Q: How does a binder grip a surface where glutamates and a lysine, all comfortable in water, sit beside a greasy leucine and the edge of a strand?

A: It has to cover the nonpolar parts while giving partners to the polar groups it takes out of water. That is the problem posed by this target, a DUF2493 domain-containing protein from a marine sediment metagenome. All structures and binding effects discussed here are computed, not measured.

Q: The target sequence is: MKVIIAGSRQIMNYQLVSAVISNTLSKYNIQITEIVSGCAGGVDTLGEQWALEHGVKVEPFPALWDDITVPNALIRTNKFGKQYNARAGFQRNEKMAQYGDVLIAVWDGESRGTRDMIKAAKSKNLAVYVYNTSIGG

The starting nanobody is: QVQLQESGGGLVQAGGSLRLSCAASGTTSNIRYMGWYRQAPGKEREFVATISSDGRIFYADSVKGRFTISRDNAKNTVYLQMNSLKPEDTAVYYCAVFLTGRPSEIYWGQGTQVTVSS

This is the structural model for those sequences.
Amino acid sequence: MKVIIAGSRQIMNYQLVSAVISNTLSKYNIQITEIVSGCAGGVDTLGEQWALEHGVKVEPFPALWDDITVPNALIRTNKFGKQYNARAGFQRNEKMAQYGDVLIAVWDGESRGTRDMIKAAKSKNLAVYVYNTSIGG
Amino acid sequence: QVQLQESGGGLVQAGGSLRLSCAASGTTSNIRYMGWYRQAPGKEREFVATISSDGRIFYADSVKGRFTISRDNAKNTVYLQMNSLKPEDTAVYYCAVFLTGRPSEIYWGQGTQVTVSS
């Protein structure tokens, strides 16, 4: 199964994220074939680390912030005058939901990017497992 | 397709040093991670170290502080400097490369023997 690892950019605890991944795969008998990564900081990066340590391949889905030519781009200008697609993260999450089979999310309960990833995965009928760090369970 | 050539293994006394090299050839433009894994007789292959194309490095706890990974992106070559070697480091060391793309792929080298005598 293709397993999406997503979550808050502020979560940097590898022991926590590694345990969530390994325990979820074991508890639900998920036969992982690859990690699907949004290539952001925090949980995304820690999921890539887990894959490297376990010899599991990584399928990257970077958000294309600088590509303002994509269909349905929301063009914004940053404080340095550079244009970007403000929907790039959401469009990337949609592509990951179309590609993957499972979402494992490690979420602070607040991150909009993680909320959107959960919504996208549910709309595609993926198996979704959410660990919310702010409410303990 | 990617071909991997490891070199630098051999016999060394405990406390000694070795440097492993792995050169990747073929279709190499999408290599995201290069790394080293090892397998001792009767054991599972285990992670040693990886380095990403942007320089992010991960080490196994058992080698941290003793081993240093580096890469030459122009040559598509990864290096493993192994210092303060112990008999427990005895294994076949495998180079691996992680390509990005759809599909993503892992290519494995043939391995190079490292033997650390006491």
């Amino acid at each position: 199964m293709k397993v999406i690892i997503a979550g808050s950019r502020q979560i940097m605890n590898y022991q926590l994220v590694s345990a969530v991944i390994s325990n979820t795969l074991s508890k639900y008998n998920i036969q992982i074939t690859e990690i699907v990564s949004g290539c952001a900081g925090g949980v995304d990066t820690l999921g890539e680390q887990w894959a490297l340590e376990h010899g599991v391949k990584v399928e990257p889905f970077p958000a294309l912030w600088d590509d303002i030519t994509v269909p349905n781009a929301l063009i914004r200008t940053n404080k340095f005058g550079k244009q970007y697609n403000a929907r790039a993260g959401f469009q990337r999450n949609e592509k990951m939901a179309q590609y993957g089979d499972v979402l494992i999310a490690v979420w602070d309960g607040e991150s909009r990017g993680t909320r959107d990833m959960i919504k996208a995965a549910k709309s595609k009928n993926l198996a979704v497992y959410v660990y919310n760090t702010s409410i303990g369970g | 397709q990617v071909q991997l050539q490891e070199s630098g293994g051999g016999l060394v006394q405990a406390g000694g040093s070795l440097r492993l090299s792995c050169a990747a050839s073929g279709t190499t433009s999408n290599i995201r991670y290069m790394g080293w894994y090892r397998q001792a007789p009767g054991k599972e292959r285990e992670f040693v170290a990886t380095i990403s194309s942007d320089g992010r490095i991960f080490y196994a706890d058992s080698v941290k502080g003793r081993f240093t990974i580096s890469r030459d992106n122009a040559k598509n070559t990864v290096y493993l400097q192994m210092n303060s070697l112990k008999p427990e480091d005895t294994a076949v060391y495998y180079c691996a490369v992680f390509l990005t793309g759809r599909p993503s792929e892992i290519y494995w080298g043939q391995g190079t023997q490292v033997t650390v005598s006491s």

Numbering runs sequentially along each chain, not by an antibody scheme. How do they meet?

A: I'll label target residues as such; all others are the binder's. Tyr33, Thr50, Phe58 and Phe98 surround target Leu52 on a helix, while CDR3 runs along target Lys57 to Pro60.

Q: The first round is Arg32Tyr/Phe58Tyr. Arg32 in CDR1 forms a salt bridge with target Glu48, and Phe58 in CDR2 rests against target Gln49 and Leu52. How does binding shift, if at all?

A: It is predicted to shift upward, and this becomes the working design. Tyr32 hydrogen-bonds to target Glu48 and lies against target Glu48, Val58 and Pro60, while Tyr58 keeps the same neighbours. The backbones of Gly101 and Arg102 gain hydrogen bonds to target Glu59, and Ser104 loses one. The ring at 32 plausibly adds coverage while still satisfying the carboxylate, but neither mutation is tested alone.

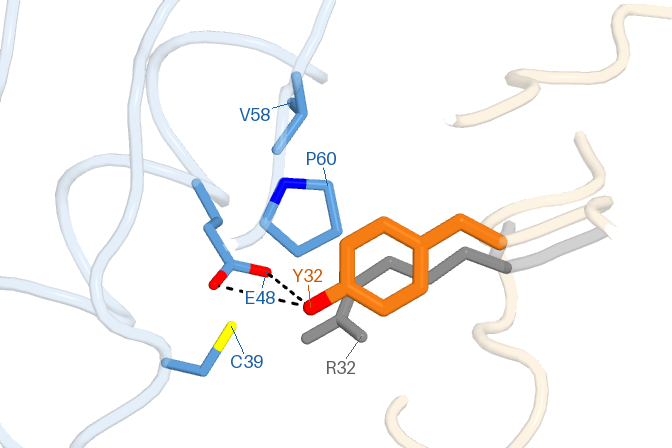
Arg32Tyr is shown with the old side chain gray, the new one orange, and target Cys39, Glu48, Val58 and Pro60 blue. These views use one predicted model apiece and draw its polar contacts as dashes; a bond that most other predictions lack is treated as absent in the text.

Q: Phe98 in CDR3 touches target Leu52 and Lys57. How does Phe98Arg compare with the working design?

A: It probably underperforms by a wide margin, and is dropped. No reliable pose emerges. Trading a nonpolar ring for a positive charge near a lysine may be costly in this particular design.

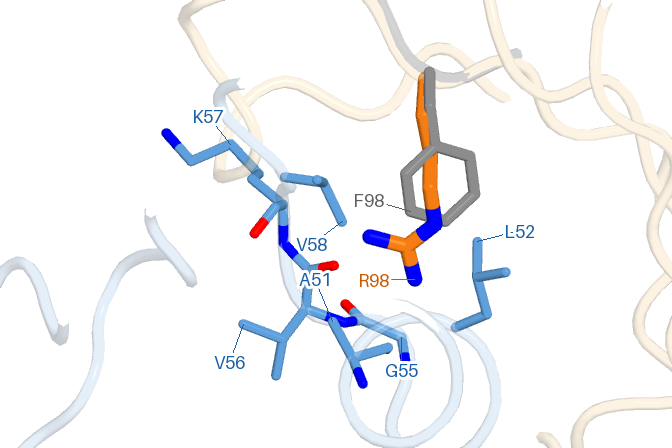
Phe98Arg is overlaid on the earlier pose, near target Leu52, Lys57 and Val58.

Q: Leu99 in CDR3 only grazes target Val58. Would Leu99Ala help or hurt?

A: It helps in the prediction, and is carried forward. Ala99 has no steady contact with the target, but Glu105 gains a salt bridge to target Lys57. Trimming a little-used side chain may let the loop settle better.

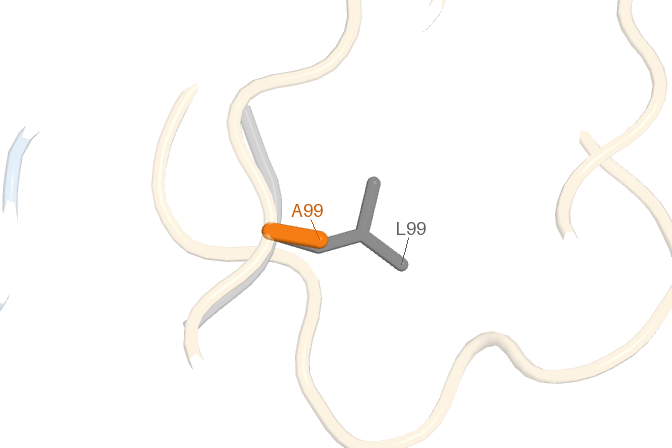
Leu99Ala is shown with no target residue close enough to draw.

Q: Tyr58 touches target Gln49 and Leu52, and Ile106 in CDR3 touches target Val56 and Lys57. How would you characterise Tyr58Gly/Ile106Leu?

A: Predicted binding is severely impaired, with no dependable pose, so the working design stands. Glycine removes the ring covering the helix and leucine changes the branching at 106; either could be responsible.

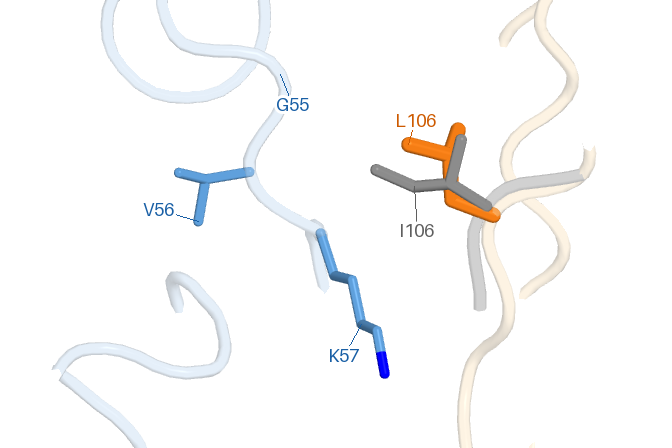
Ile106Leu is overlaid on the earlier pose, beside target Gly55, Val56 and Lys57.

Q: Arg102 in CDR3 makes a salt bridge and a backbone hydrogen bond to target Glu59, and also leans on target Phe61 and Tyr99. Is the effect of Arg102Thr on affinity positive, negative or null?

A: Strongly negative, as computed, so Arg102 stays. Thr102 holds no steady contact, and Gly101 loses its backbone bond to target Glu59. New hydrogen bonds, from Tyr58 to the backbone of target Thr45 and from Ser104 to target Glu59, apparently cannot compensate. Threonine probably lacks the reach and charge this spot needs.

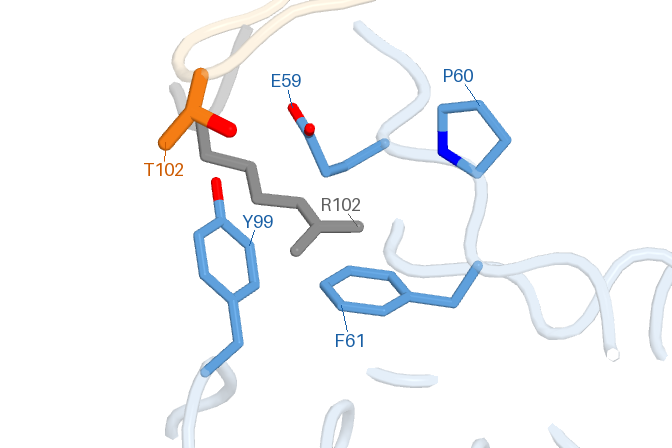
Arg102Thr is shown with target Glu59, Pro60, Phe61 and Tyr99.

Q: Arg102Ile/Pro103Arg replaces that same arginine and its neighbour, which just brushes target Glu34, Glu59 and Tyr99. Does it improve binding, or is it a liability?

A: It is predicted to be a serious liability, and is discarded. There is no trustworthy pose to inspect. An arginine one position along seems not to replace Arg102, though losing proline could also loosen the loop.

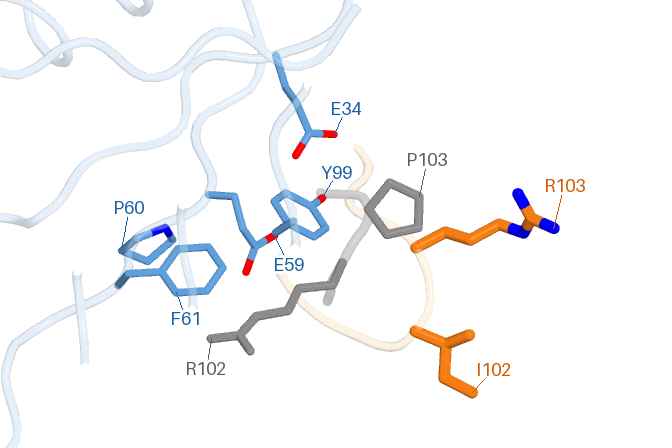
Arg102Ile/Pro103Arg is overlaid on the earlier pose, near target Glu34, Glu59, Phe61 and Tyr99.

Q: Tyr33 in CDR1 hydrogen-bonds to target Glu48 and, like Tyr58, touches target Leu52. Which way does Tyr33Arg/Tyr58Pro shift binding?

A: Sharply downward in the prediction, so both tyrosines stay. The binder cannot be placed with confidence. Two rings leave the leucine at once, and proline may distort the backbone, but these costs cannot be separated.

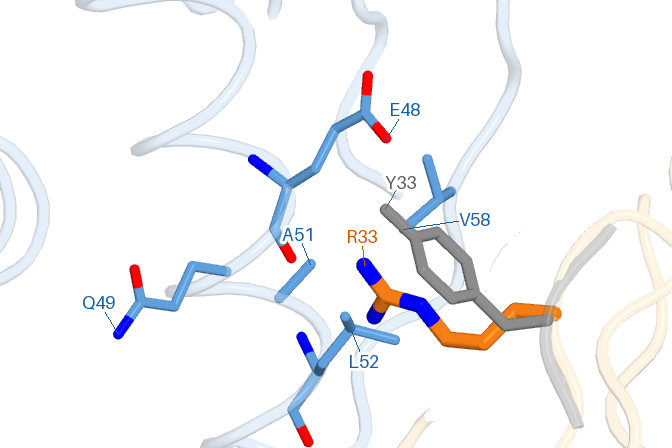
Tyr33Arg is overlaid on the earlier pose, near target Glu48, Leu52 and Val58.

Q: Tyr32 hydrogen-bonds to target Glu48 and covers target Val58 and Pro60. How does Tyr32Trp measure up against the working design?

A: It probably underperforms, and is not kept. Trp32 retains the packing and reaches target Cys39, but lacks the bond to target Glu48. Gly101 and Arg102 lose their backbone bonds to target Glu59, while Ser104 swaps packing for a hydrogen bond there. The larger ring seems not to repay the lost bonds.

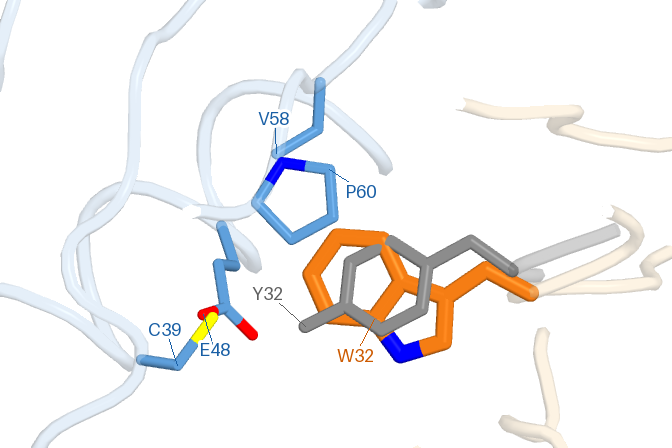
Tyr32Trp is shown with target Cys39, Glu48, Val58 and Pro60.

Q: Thr50 in CDR2 touches target Leu52, and Ser104 in CDR3 makes backbone hydrogen bonds to target Lys57 and Glu59. Would Thr50Ile/Ser104Asp help or hurt?

A: It is expected to hurt badly, and is set aside without a reliable pose. Aspartate could repel target Glu59, or isoleucine could crowd the helix.

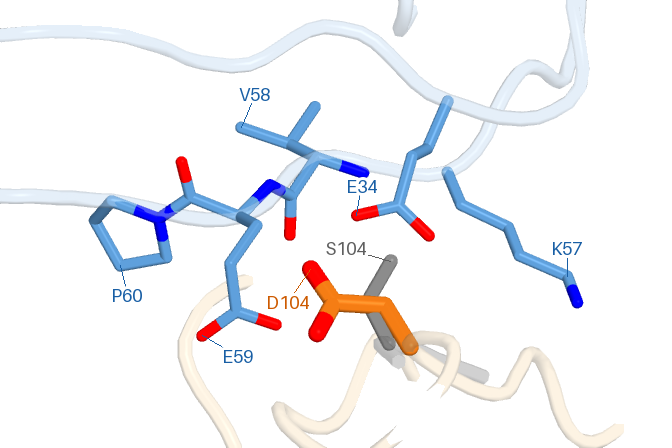
Ser104Asp is overlaid on the earlier pose, near target Glu34, Lys57 and Glu59.

Q: Tyr58Leu/Ile106Ser changes the ring on target Gln49 and Leu52 and the side chain on target Val56 and Lys57. What is the outcome?

A: Greatly impaired binding is predicted, so neither is adopted. No convincing pose forms. Both replacements are smaller, so lost nonpolar contact at either site is a reasonable guess.

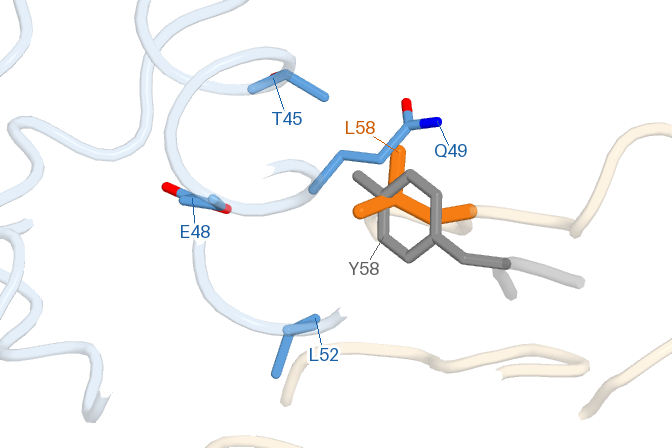
Tyr58Leu is shown with target Thr45, Glu48, Gln49 and Leu52.

Q: Glu105 in CDR3 forms a salt bridge with target Lys57, which Ile106 also touches. Is Glu105Ala/Ile106Leu positive, negative or null for affinity?

A: The computed effect is strongly negative, and the working design is unchanged. The pose is uncertain. Alanine cannot make the salt bridge, but Leu106 also appears in an earlier losing pair and may share the blame.

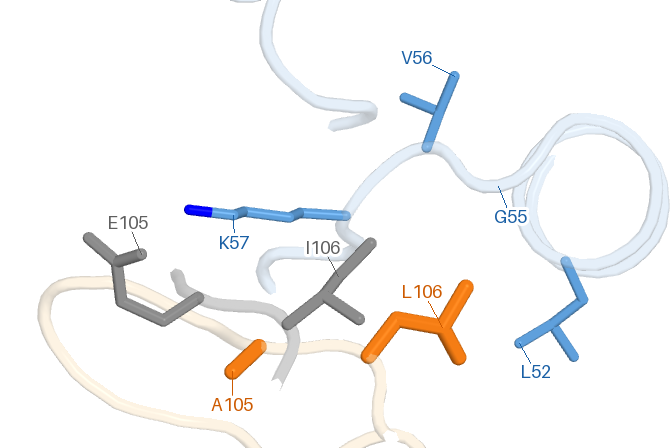
Glu105Ala/Ile106Leu is shown with target Leu52, Gly55, Val56 and Lys57.

Q: Tyr33Lys/Arg102Met replaces partners of target Glu48 and Glu59, respectively. Is that an improvement or a liability?

A: A major liability by prediction, and it is rejected with no settled pose. Lysine lacks the ring, and methionine offers length without charge. The latter fits the other losses at 102, though this pair cannot isolate it.

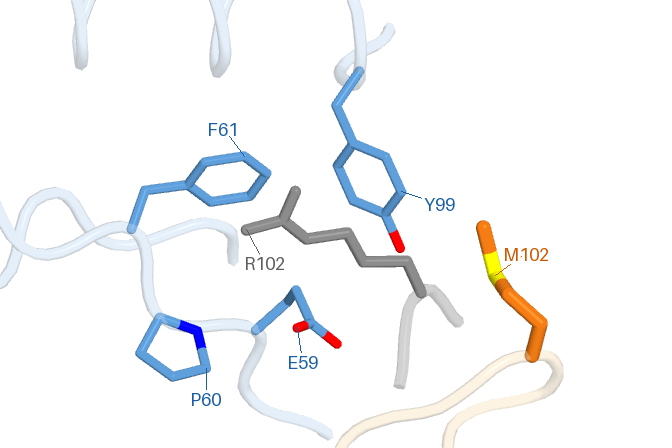
Arg102Met is overlaid on the earlier pose, near target Glu59, Phe61 and Tyr99.

Q: With Tyr58 on target Gln49 and Leu52, and Ser104 along target Lys57 and Glu59, does Tyr58Leu/Ser104Arg shift binding?

A: Modelled binding shifts far downward, so this is dropped too. Without a dependable pose, I can only suggest that arginine is too bulky so near the strand, or that leucine substitutes poorly for the ring.

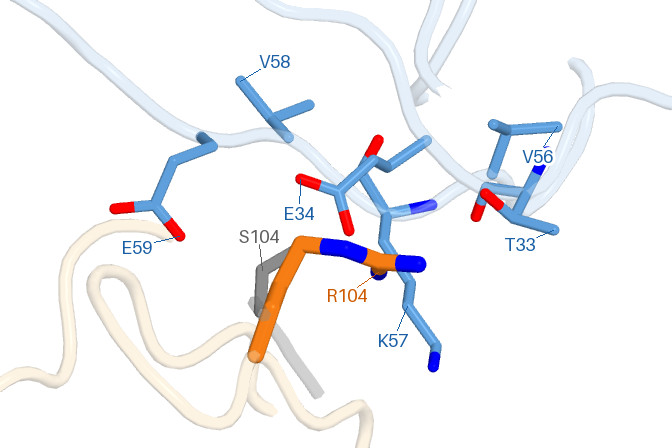
Ser104Arg is overlaid on the earlier pose, near target Glu34, Lys57 and Glu59.

Q: Tyr58 still touches target Gln49 and Leu52, and Phe98 touches target Leu52 and Lys57. How does Tyr58Phe/Phe98Arg compare with the working design?

A: It probably outperforms it, and becomes the new working design. The pose shifts. Phe58 spreads across target Thr45, Glu48, Gln49 and Leu52. Arg98 hydrogen-bonds to the backbone of target Val58 and lies against target Lys57 despite their like charges. Tyr32 leaves target Glu48 and Val58 for target Cys39 and Pro62, and Tyr33 picks up target Val58.

Phe98Arg fares very poorly in the second round, alongside Tyr58 and Leu99, so its effect appears to depend on context. Phe58, Ala99 or both may permit a pose that accommodates it.

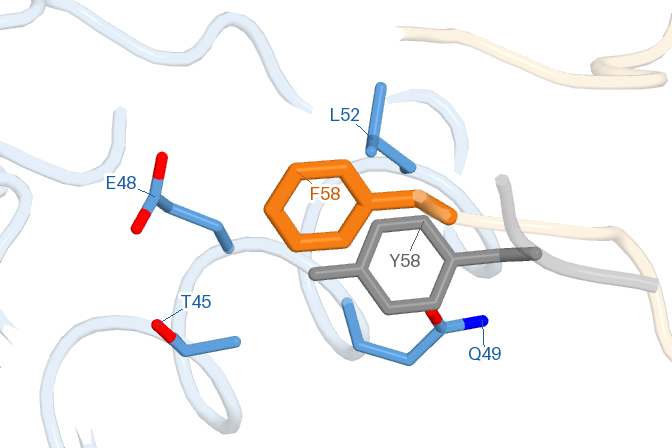
Tyr58Phe is shown with target Thr45, Glu48, Gln49 and Leu52.

Q: Tyr32 now covers target Cys39, Pro60 and Pro62. Arg56 in CDR2 forms a salt bridge with target Glu48 and hydrogen-bonds to target Thr45 and the backbone of target Cys39. Would Tyr32Trp/Arg56Leu help or hurt?

A: It hurts greatly in the prediction, and is not kept. No reliable pose is found. Leucine cannot supply arginine's polar bonds, but tryptophan also loses on its own in the earlier pose, so both may contribute.

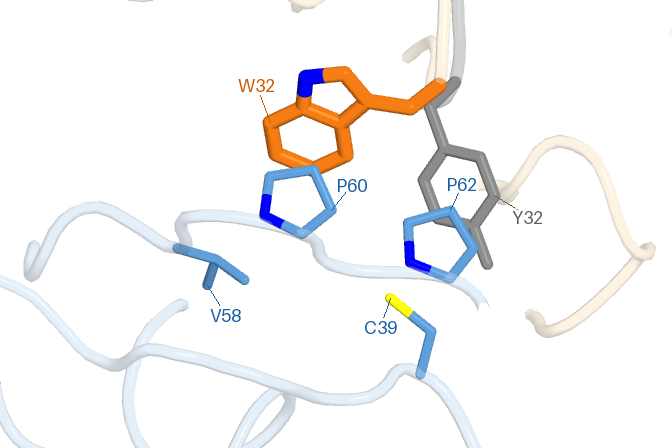
Tyr32Trp is overlaid on the working design's pose, near target Cys39, Pro60 and Pro62.

Q: How would you characterise Tyr32Val, which changes only that ring on target Cys39, Pro60 and Pro62?

A: Predicted binding is heavily impaired, with no credible pose, and Tyr32 stays. Valine is probably too short to span that patch.

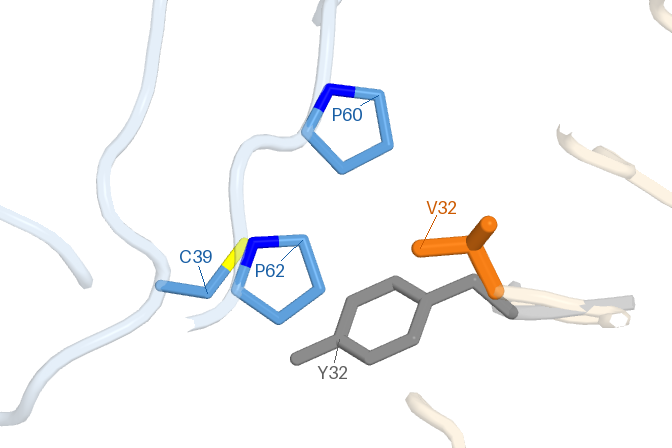
Tyr32Val is overlaid on the working design's pose, beside target Cys39, Pro60 and Pro62.

Q: Which design comes out best overall?

A: The one carrying Arg32Tyr/Phe98Arg/Leu99Ala, with position 58 back at its original phenylalanine. It is predicted to bind far better than the start, and its interface is modelled with confidence.

Its sequence is: QVQLQESGGGLVQAGGSLRLSCAASGTTSNIYYMGWYRQAPGKEREFVATISSDGRIFYADSVKGRFTISRDNAKNTVYLQMNSLKPEDTAVYYCAVRATGRPSEIYWGQGTQVTVSS

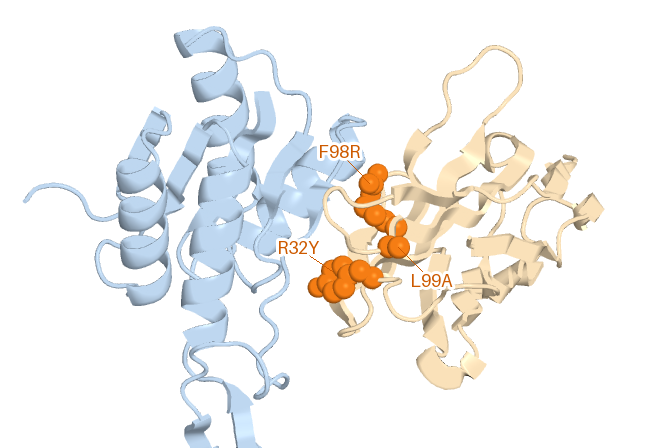
The whole final complex is shown with the target pale blue, the binder pale orange, and side chains that differ from the start as orange spheres.

Q: So what does this target want from a binder?

A: The predictions favor aromatic cover with polar partners alongside. Tyrosine at 32 covers target Cys39, Pro60 and Pro62, phenylalanine at 58 lies along the helix, and framework Phe47 meets target Leu52. Tyr33 and Arg56 satisfy target Glu48. Along the strand, Arg98 bonds to the backbone of target Val58, and small, polar Ser104 bonds to target Glu59.

Some preferences depend on the pose. Arg98 is favored only in the company of Phe58 and Ala99. A long, positive side chain at 102 appears important before the shift, although Arg102 is not among the final contacts.

The predictions disfavor valine or tryptophan at 32. Less certainly, because these mutations come in pairs, they also disfavor removing the rings at 33 and 58, replacing Arg56, Glu105 or Ile106, and putting charge or bulk at 104.